User: The target is a nucleoside diphosphate kinase-like domain-containing protein from candidate phyla bacteria: MYKERTDLTYSYIKAENGMENAEEILRRLQEAGFKIIGQKLFRYTETTAKDLYGEHEGKHFYERLMTFTCSADVIALVLQKDNAVEAWRDFIGDTKKPAEGTIRYLFQIPNDGEKNVVHGTDKPERVREEALTPFPELAYLWE

The starting binder is a nanobody: QVQLVESGGGLVQPGRSLRLSCAASGYTFRFNYRAWYRQAPGKQRELVASIYSRGLMLYADSVKGRFTISRDNGKNTVYLQMNSLKPEDTAVYYCNVKGGGYWGQGTQVTVSS

Here is the predicted structure of the unmutated complex.
């Protein structure tokens, strides 16, 4: 049985535009009050990418998403803030029409699909599962 | 159009040093991120070191303390100083910008007695 938390979220900074701008993304998220609990260079494999994105199997973009996710090292992050999942998704912005000042507004190339700079866990109940792939050492946070 | 040219690879004995260079041309002067990856036979490319325009540097655990990444923005060049080389450092080393977006052709580093 796992401890429920609302103050953590999982993210990773994606290849290409994400990694290109990681220094600025890391600076901005901390200025916005997110505390970095975990940060590591990580490489998704086909297996671990399926664990993250397998619900999209069969959709027209799935193969591109999987190829891109596994294409290069990324920076995996566990972040802390009140209502972290919602706060992070607001901070990074919508993929299609990111609000001014969000990470995607600043760094996303419009209409670039899966290359939307950063990942944010979409529901609080999925945070632990997503985080423990790159951060098995952080399992204690949900005990 | 982005072109990345690596140089400085070679055959060296364990314990020795090499310095790799990557000269960039074309649109690369706008990239904040410069990195070195390596690929050993039968393995996937792995990140070795990266450096950002304001000085953030990230290293793979396997090279920390032995390798140093640096950049010279005036020459649009990134360097990898590789000290205390080990046989397991044998690989093709690739320059990379834009976090996996653009790659050089690679330079071979072989560490063997």
């Amino acid at each position: 049985m796992y401890k429920e938390r609302t103050d953590l979220t999982y993210s990773y900074i994606k290849a290409e535009n994400g990694m290109e701008n990681a220094e600025e993304i890391l600076r901005r998220l901390q200025e916005a009050g997110f505390k970095i609990i975990g940060q590591k260079l990580f490489r998704y494999t086909e297996t671990t990418a399926k664990d993250l994105y397998g619900e999209h199997e069969g959709k027209h973009f799935y193969e591109r998403l999987m190829t891109f996710t596994c294409s290069a090292d990324v920076i995996a992050l566990v972040l802390q803030k009140d209502n972290a999942v919602e706060a992070w998704r607001d901070f990074i912005g919508d993929t299609k029409k990111p609000a001014e000042g969000t990470i995607r507004y600043l760094f996303q190339i419009p209409n670039d699909g899966e290359k939307n700079v950063v990942h944010g866990t979409d529901k609080p109940e999925r945070v632990r599962e997503e985080a423990l792939t790159p951060f098995p050492e952080l399992a204690y946070l949900w005990e | 159009q982005v072109q990345l040219v690596e140089s400085g690879g070679g055959l060296v004995q364990p314990g020795r040093s090499l310095r790799l260079s990557c000269a960039a041309s074309g649109y690369t002067f706008r990239f904040n991120y410069r990195a070195w990856y390596r690929q050993a036979p039968g393995k996937q490319r792995e990140l070795v070191a990266s450096i950002y325009s304001r000085g953030l540097m990230l290293y793979a655990d396997s090279v920390k303390g032995r390798f140093t990444i640096s950049r010279d923005n005036g020459k649009n060049t990134v360097y990898l100083q590789m000290n205390s080389l080990k046989p397991e450092d044998t690989a093709v080393y690739y320059c990379n910008v834009k976090g996996g977006g653009y790659w050089g052709q690679g330079t071979q580093v072989t560490v063997s007695s």

Where does it sit?

Advisor: Its CDR1 and CDR2 loops meet a target helix carrying M19, E20, A22 and E23. CDR3 reaches target E16, and the framework lies against target L41, R43 and D73. Numbering is sequential along each chain, not an antibody scheme. All structures and outcomes here are predicted, with no input from binding measurements.

User: Take that as the template, meaning the best design so far. What does S53K in CDR2 do?

Advisor: It is predicted to be advantageous, and K53 joins the template. Serine only grazes target E23, whereas the lysine's backbone hydrogen-bonds to it. A positive charge may also suit this acidic helix. Binder Q44 gains a hydrogen bond to target R43, although binder F31 and N32 lose contacts with target E20.

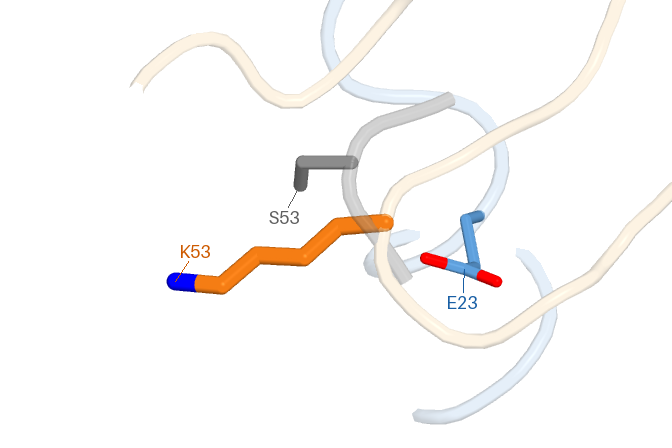
S53K beside target E23, with the old side chain gray, the new one orange and the target blue. The close-ups each come from a single predicted structure, whose polar contacts are dashed; some don't hold up in repeat predictions, and the text doesn't count them.

User: And L56V, in the same loop?

Advisor: The predicted effect is negative, so L56 stays. Leucine rests against target E23 and bonds to it through the backbone. Valine keeps neither contact, and binder K53 loses its bond to E23 too. A shorter, beta-branched side chain may fit this turn poorly.

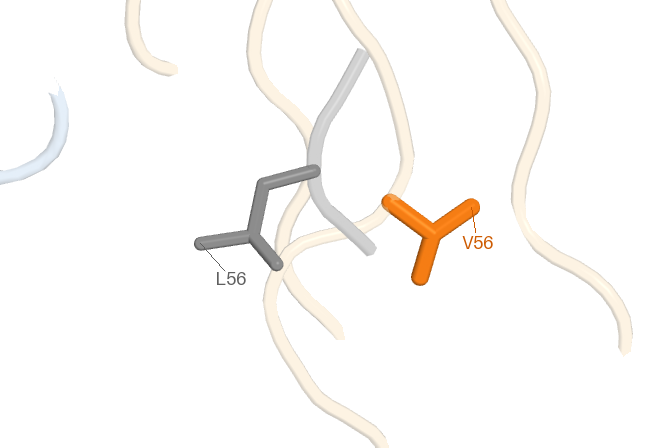
L56V, with the old binder laid onto the new pose and no target residue near enough to draw.

User: What about Y52M, also in CDR2?

Advisor: This mutant is expected to be a much weaker binder and is dropped. Methionine still touches target A22 and E23, but the tyrosine's hydrogen bond to the backbone of target M19 disappears. Losing that bond, the rigid ring or both could explain the cost.

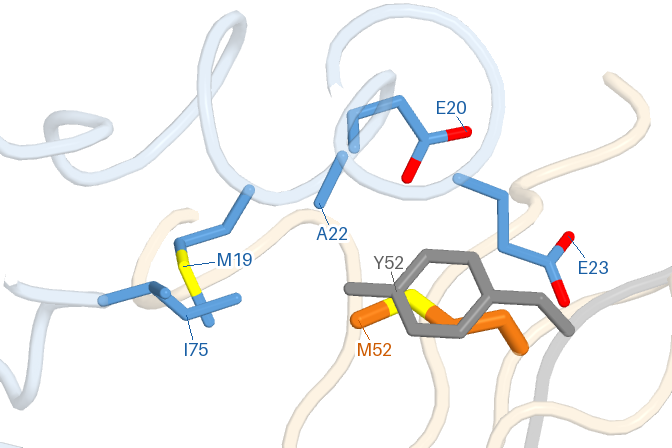
Y52M among target M19, E20, A22, E23 and I75.

User: How does Y52W compare?

Advisor: It is predicted to be tolerated, with no real gain, so the template keeps tyrosine. Tryptophan preserves the bond to target M19 and adds packing against target M19 and I75, while binder Q44 lets go of target R43. The site appears to have room for a larger ring.

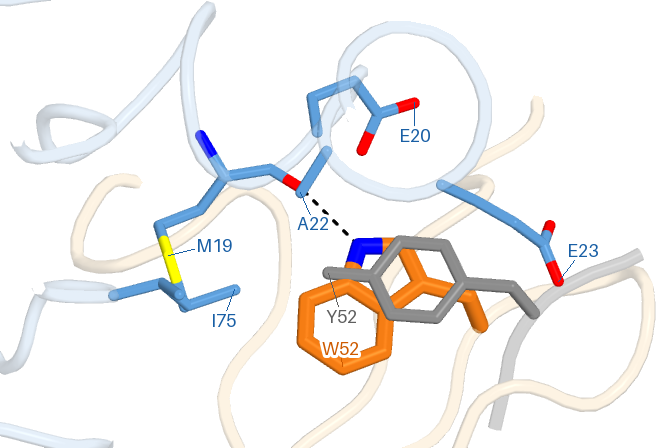
Y52W with target M19, E20, A22, E23 and I75.

User: What happens with G99A in CDR3?

Advisor: The predicted effect is positive, and A99 is carried forward. Glycine hardly reaches target E16, while alanine settles against it. The added methyl group probably fills a small gap and may steady the loop.

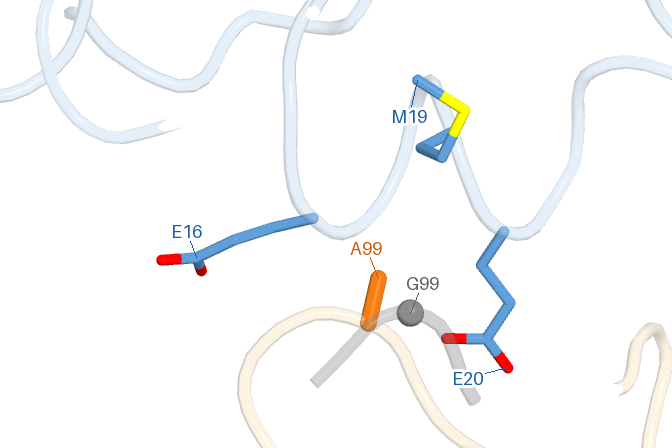
G99A near target E16, M19 and E20.

User: Suppose Y33L, Y59D and G100R come together.

Advisor: They are predicted to be severely damaging, and none is kept. In CDR1, leucine only brushes target E20, where tyrosine packs. In CDR2, position 59 stays marginal to target L41. In CDR3, R100 gains hydrogen bonds to target S71 and contact with target A72. Losing the ring at 33 is a plausible cause, but the edits are not separated.

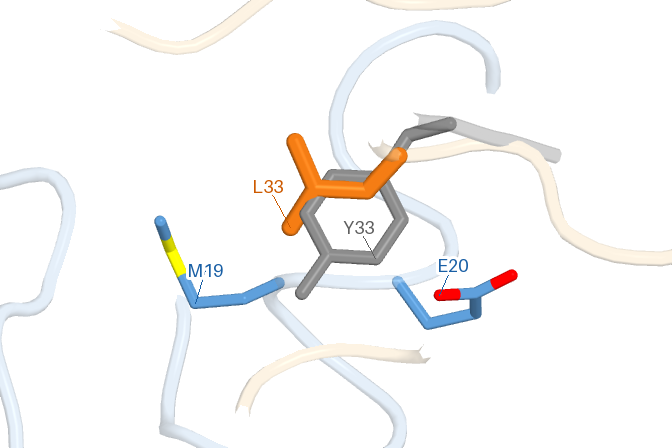
Y33L beside target M19 and E20.

User: What of R54Y, L58A and Y59W, all in CDR2?

Advisor: A much weaker binder is expected, so the template stands. R54 lies against target E23 and bonds to it through the backbone. Tyrosine gives up both contacts, though it removes a like charge near target R27. A58 touches target L41 instead of I75, and W59 finds no stable partner. A looser CDR2 fit may be responsible, with no single edit clearly to blame.

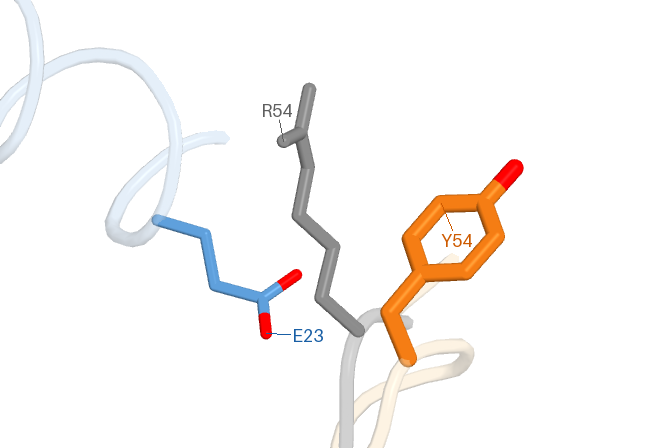
R54Y near target E23, with the old binder laid onto the new pose.

User: And Y52N with R54G and Y59W?

Advisor: The predicted effect is strongly negative, and the mutant is set aside. It cannot be placed reliably on the target, so its contacts are unknown. The edits remove two side chains that lie against target E23, Y52 and R54, which may leave CDR2 poorly anchored.

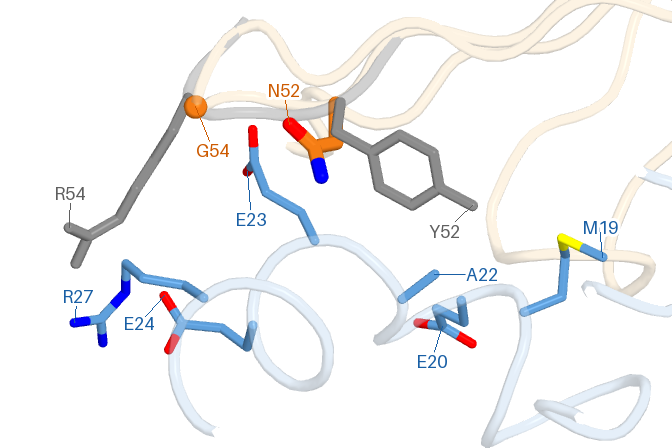
Y52N and R54G laid onto the earlier design's pose, with target M19, E20, A22, E23, E24 and R27.

User: How do Y33F, Y52F and L56M fare?

Advisor: This mutant is expected to be a stronger binder and becomes the template. F33 keeps contact with target E20, adds a backbone hydrogen bond to it and reaches target M19. F52 trades the tyrosine's bond to M19 for packing against it, so that bond appears dispensable. M56 retains the leucine's contacts and extends to target A22 and L26. Better nonpolar packing is a reasonable explanation, though the credit belongs to the set.

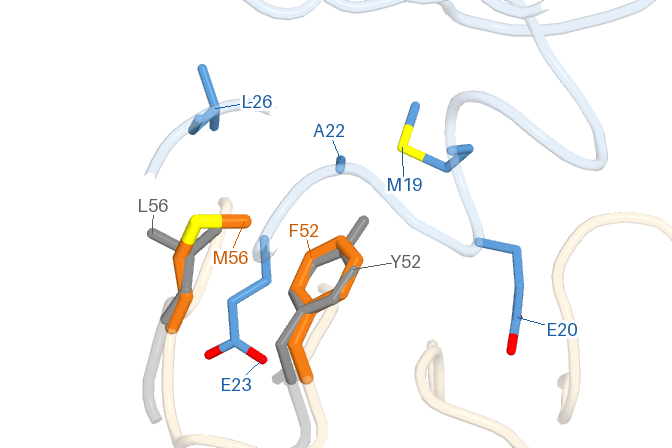
Y52F and L56M against target M19, E20, A22, E23 and L26.

User: What about N32H, K53E and M56Y?

Advisor: Together they are predicted to be highly damaging and are rejected. No reliable placement emerges. In the template, binder N32 in CDR1 hydrogen-bonds to target E20 and N21, while M56 fits against target A22, E23 and L26. Larger rings might disturb both sites, and binder E53 might be repelled by target E23.

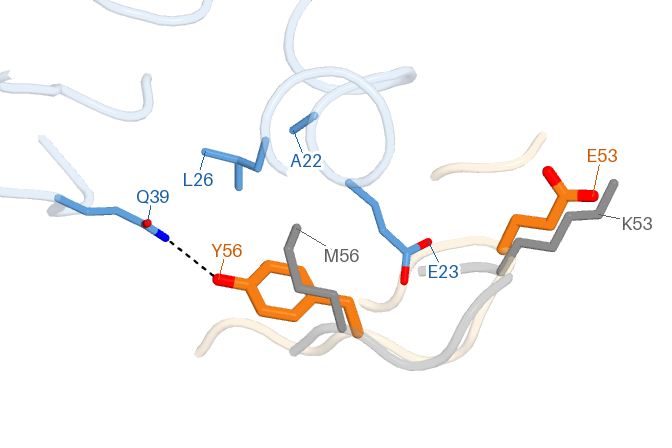
M56Y and K53E with target A22, E23, L26 and Q39.

User: And K53E alongside F31T and L58F?

Advisor: The predicted effect is again strongly negative, leaving the template as it is. Binder position 31 remains peripheral, E53 keeps the backbone bond to target E23, and F58 adds target Q39 and K40 to the leucine's partners, L41 and I75. However, binder F33 loses target E20, and N32 loses its bond to target N21. Both mutants containing K53E fare badly, which fits charge repulsion without proving it.

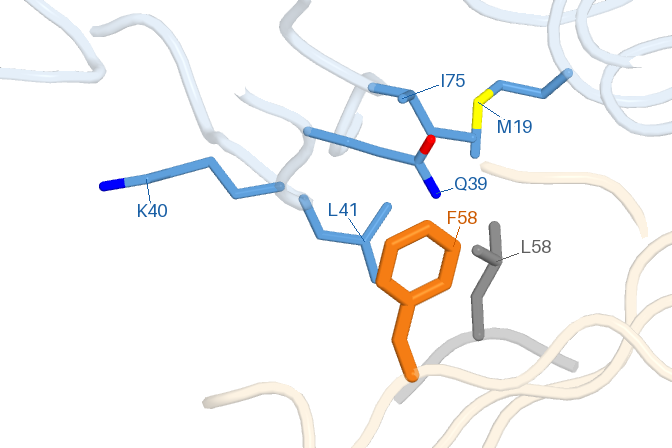
L58F among target M19, Q39, K40, L41 and I75.

User: What do F29S, F31Y and M56L do?

Advisor: They are predicted to be tolerated, but bring no gain and are not adopted. In CDR1, position 29 has no lasting target contact and 31 only skims target E20, before and after. Returning to L56 gives up target A22 and L26, suggesting that methionine's extra reach is not essential.

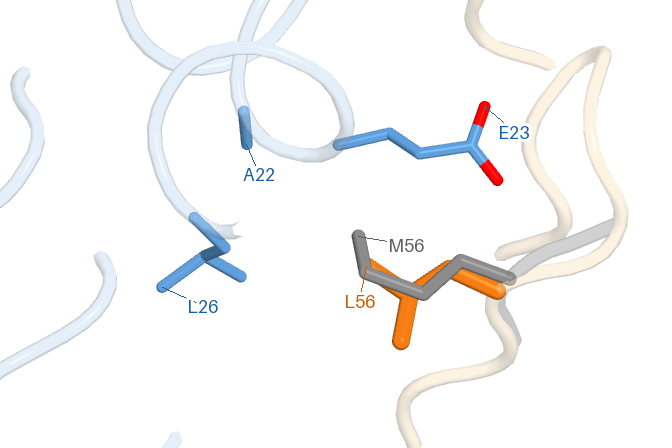
M56L beside target A22, E23 and L26.

User: How about F52W, K98R and G100L?

Advisor: This combination is expected to be a far weaker binder and is discarded. W52 adds a bond to the backbone of target M19 and contact with target I75. In CDR3, R98 stays marginal to target E20, while L100 now leans on target E16. Binder N32 and F33 each lose a hydrogen bond to target E20, so the added bulk may shift CDR1, but the contacts do not settle the cause.

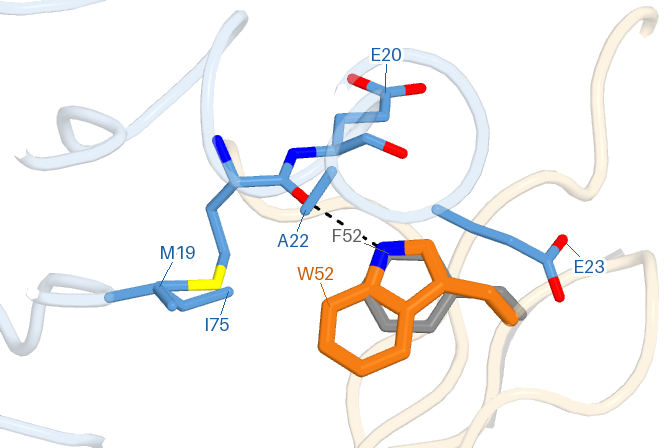
F52W among target M19, E20, A22, E23 and I75.

User: What does K98H do alone?

Advisor: The predicted effect is neutral, and K98 remains. Histidine hydrogen-bonds to and rests against target E20, which lysine scarcely reaches. Binder F33 loses its backbone bond to that same glutamate, so the changes may cancel.

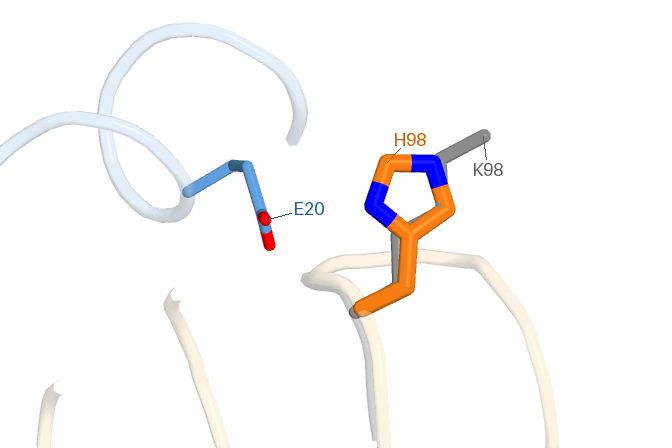
K98H next to target E20.

User: And N32T?

Advisor: It is predicted to be severely damaging, so asparagine stays. N32 nestles against target E20 and hydrogen-bonds with both E20 and N21, whereas threonine holds no lasting contact. Binder F33 also loses its bond to E20, and M56 slips off target A22. Asparagine's amide probably provides a reach and geometry that branched threonine cannot.

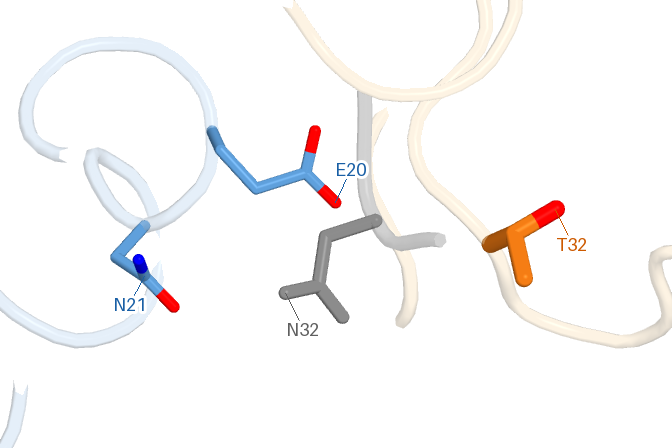
N32T beside target E20 and N21.

User: What about R30S in CDR1?

Advisor: Essentially no change is predicted, and the template keeps R30. Neither side chain makes steady contact with the target, which probably explains the indifference.

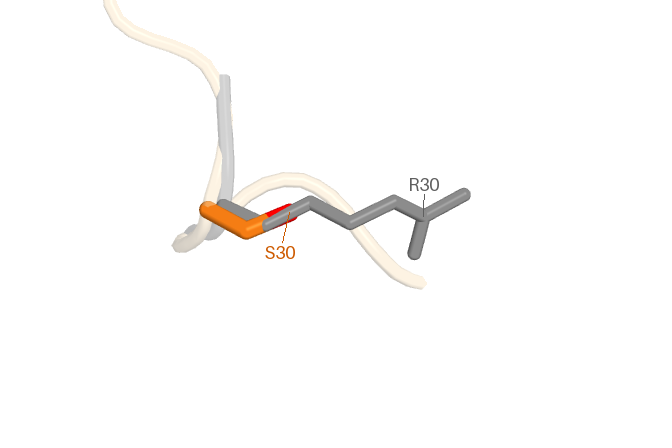
R30S, with no target residue near enough to draw.

User: And K98R by itself?

Advisor: The edit is predicted to be tolerated without benefit, so it is not retained. Arginine bonds to target N17 and sits more closely against target E20 than lysine does. This suggests that the earlier loss with F52W, K98R and G100L comes from the other edits or from their combination.

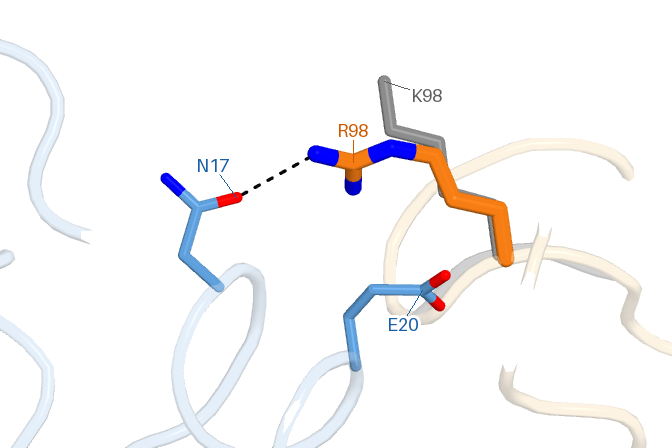
K98R near target N17 and E20.

User: Which design is best overall?

Advisor: The template carrying Y33F, Y52F, S53K, L56M and G99A. It is expected to be a much stronger binder than the start, and its interface is predicted with confidence.

Its sequence is: QVQLVESGGGLVQPGRSLRLSCAASGYTFRFNFRAWYRQAPGKQRELVASIFKRGMMLYADSVKGRFTISRDNGKNTVYLQMNSLKPEDTAVYYCNVKAGGYWGQGTQVTVSS

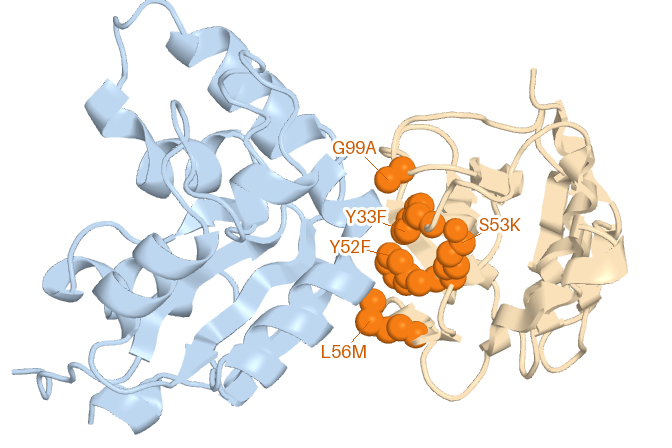
The whole final complex, with the target pale blue, the binder pale orange and the side chains that differ from the start as orange spheres.

User: What does this target want from a binder?

Advisor: The predictions favor a close fit to the target helix from M19 to L26. On the binder, that means asparagine at 32 for hydrogen bonds, and aromatic rings at 33 and 52, where hydroxyls appear unnecessary. The backbone of binder residues 53 to 56 holds target E23, with lysine favored at 53, arginine retained at 54, and methionine or leucine at 56. Alanine at 99 adds packing against target E16, while binder Q44, R45, L47 and L58 cover target L41, R43, D73 and I75.

The predictions disfavor threonine at binder position 32, methionine at 52 and valine at 56. Glutamate at 53, leucine at 33 and replacements at 54, 58, 59 or 100 are suspect, though seen only in combinations. Extra contacts alone do not ensure a predicted gain, especially when those with target E20 and E23 suffer.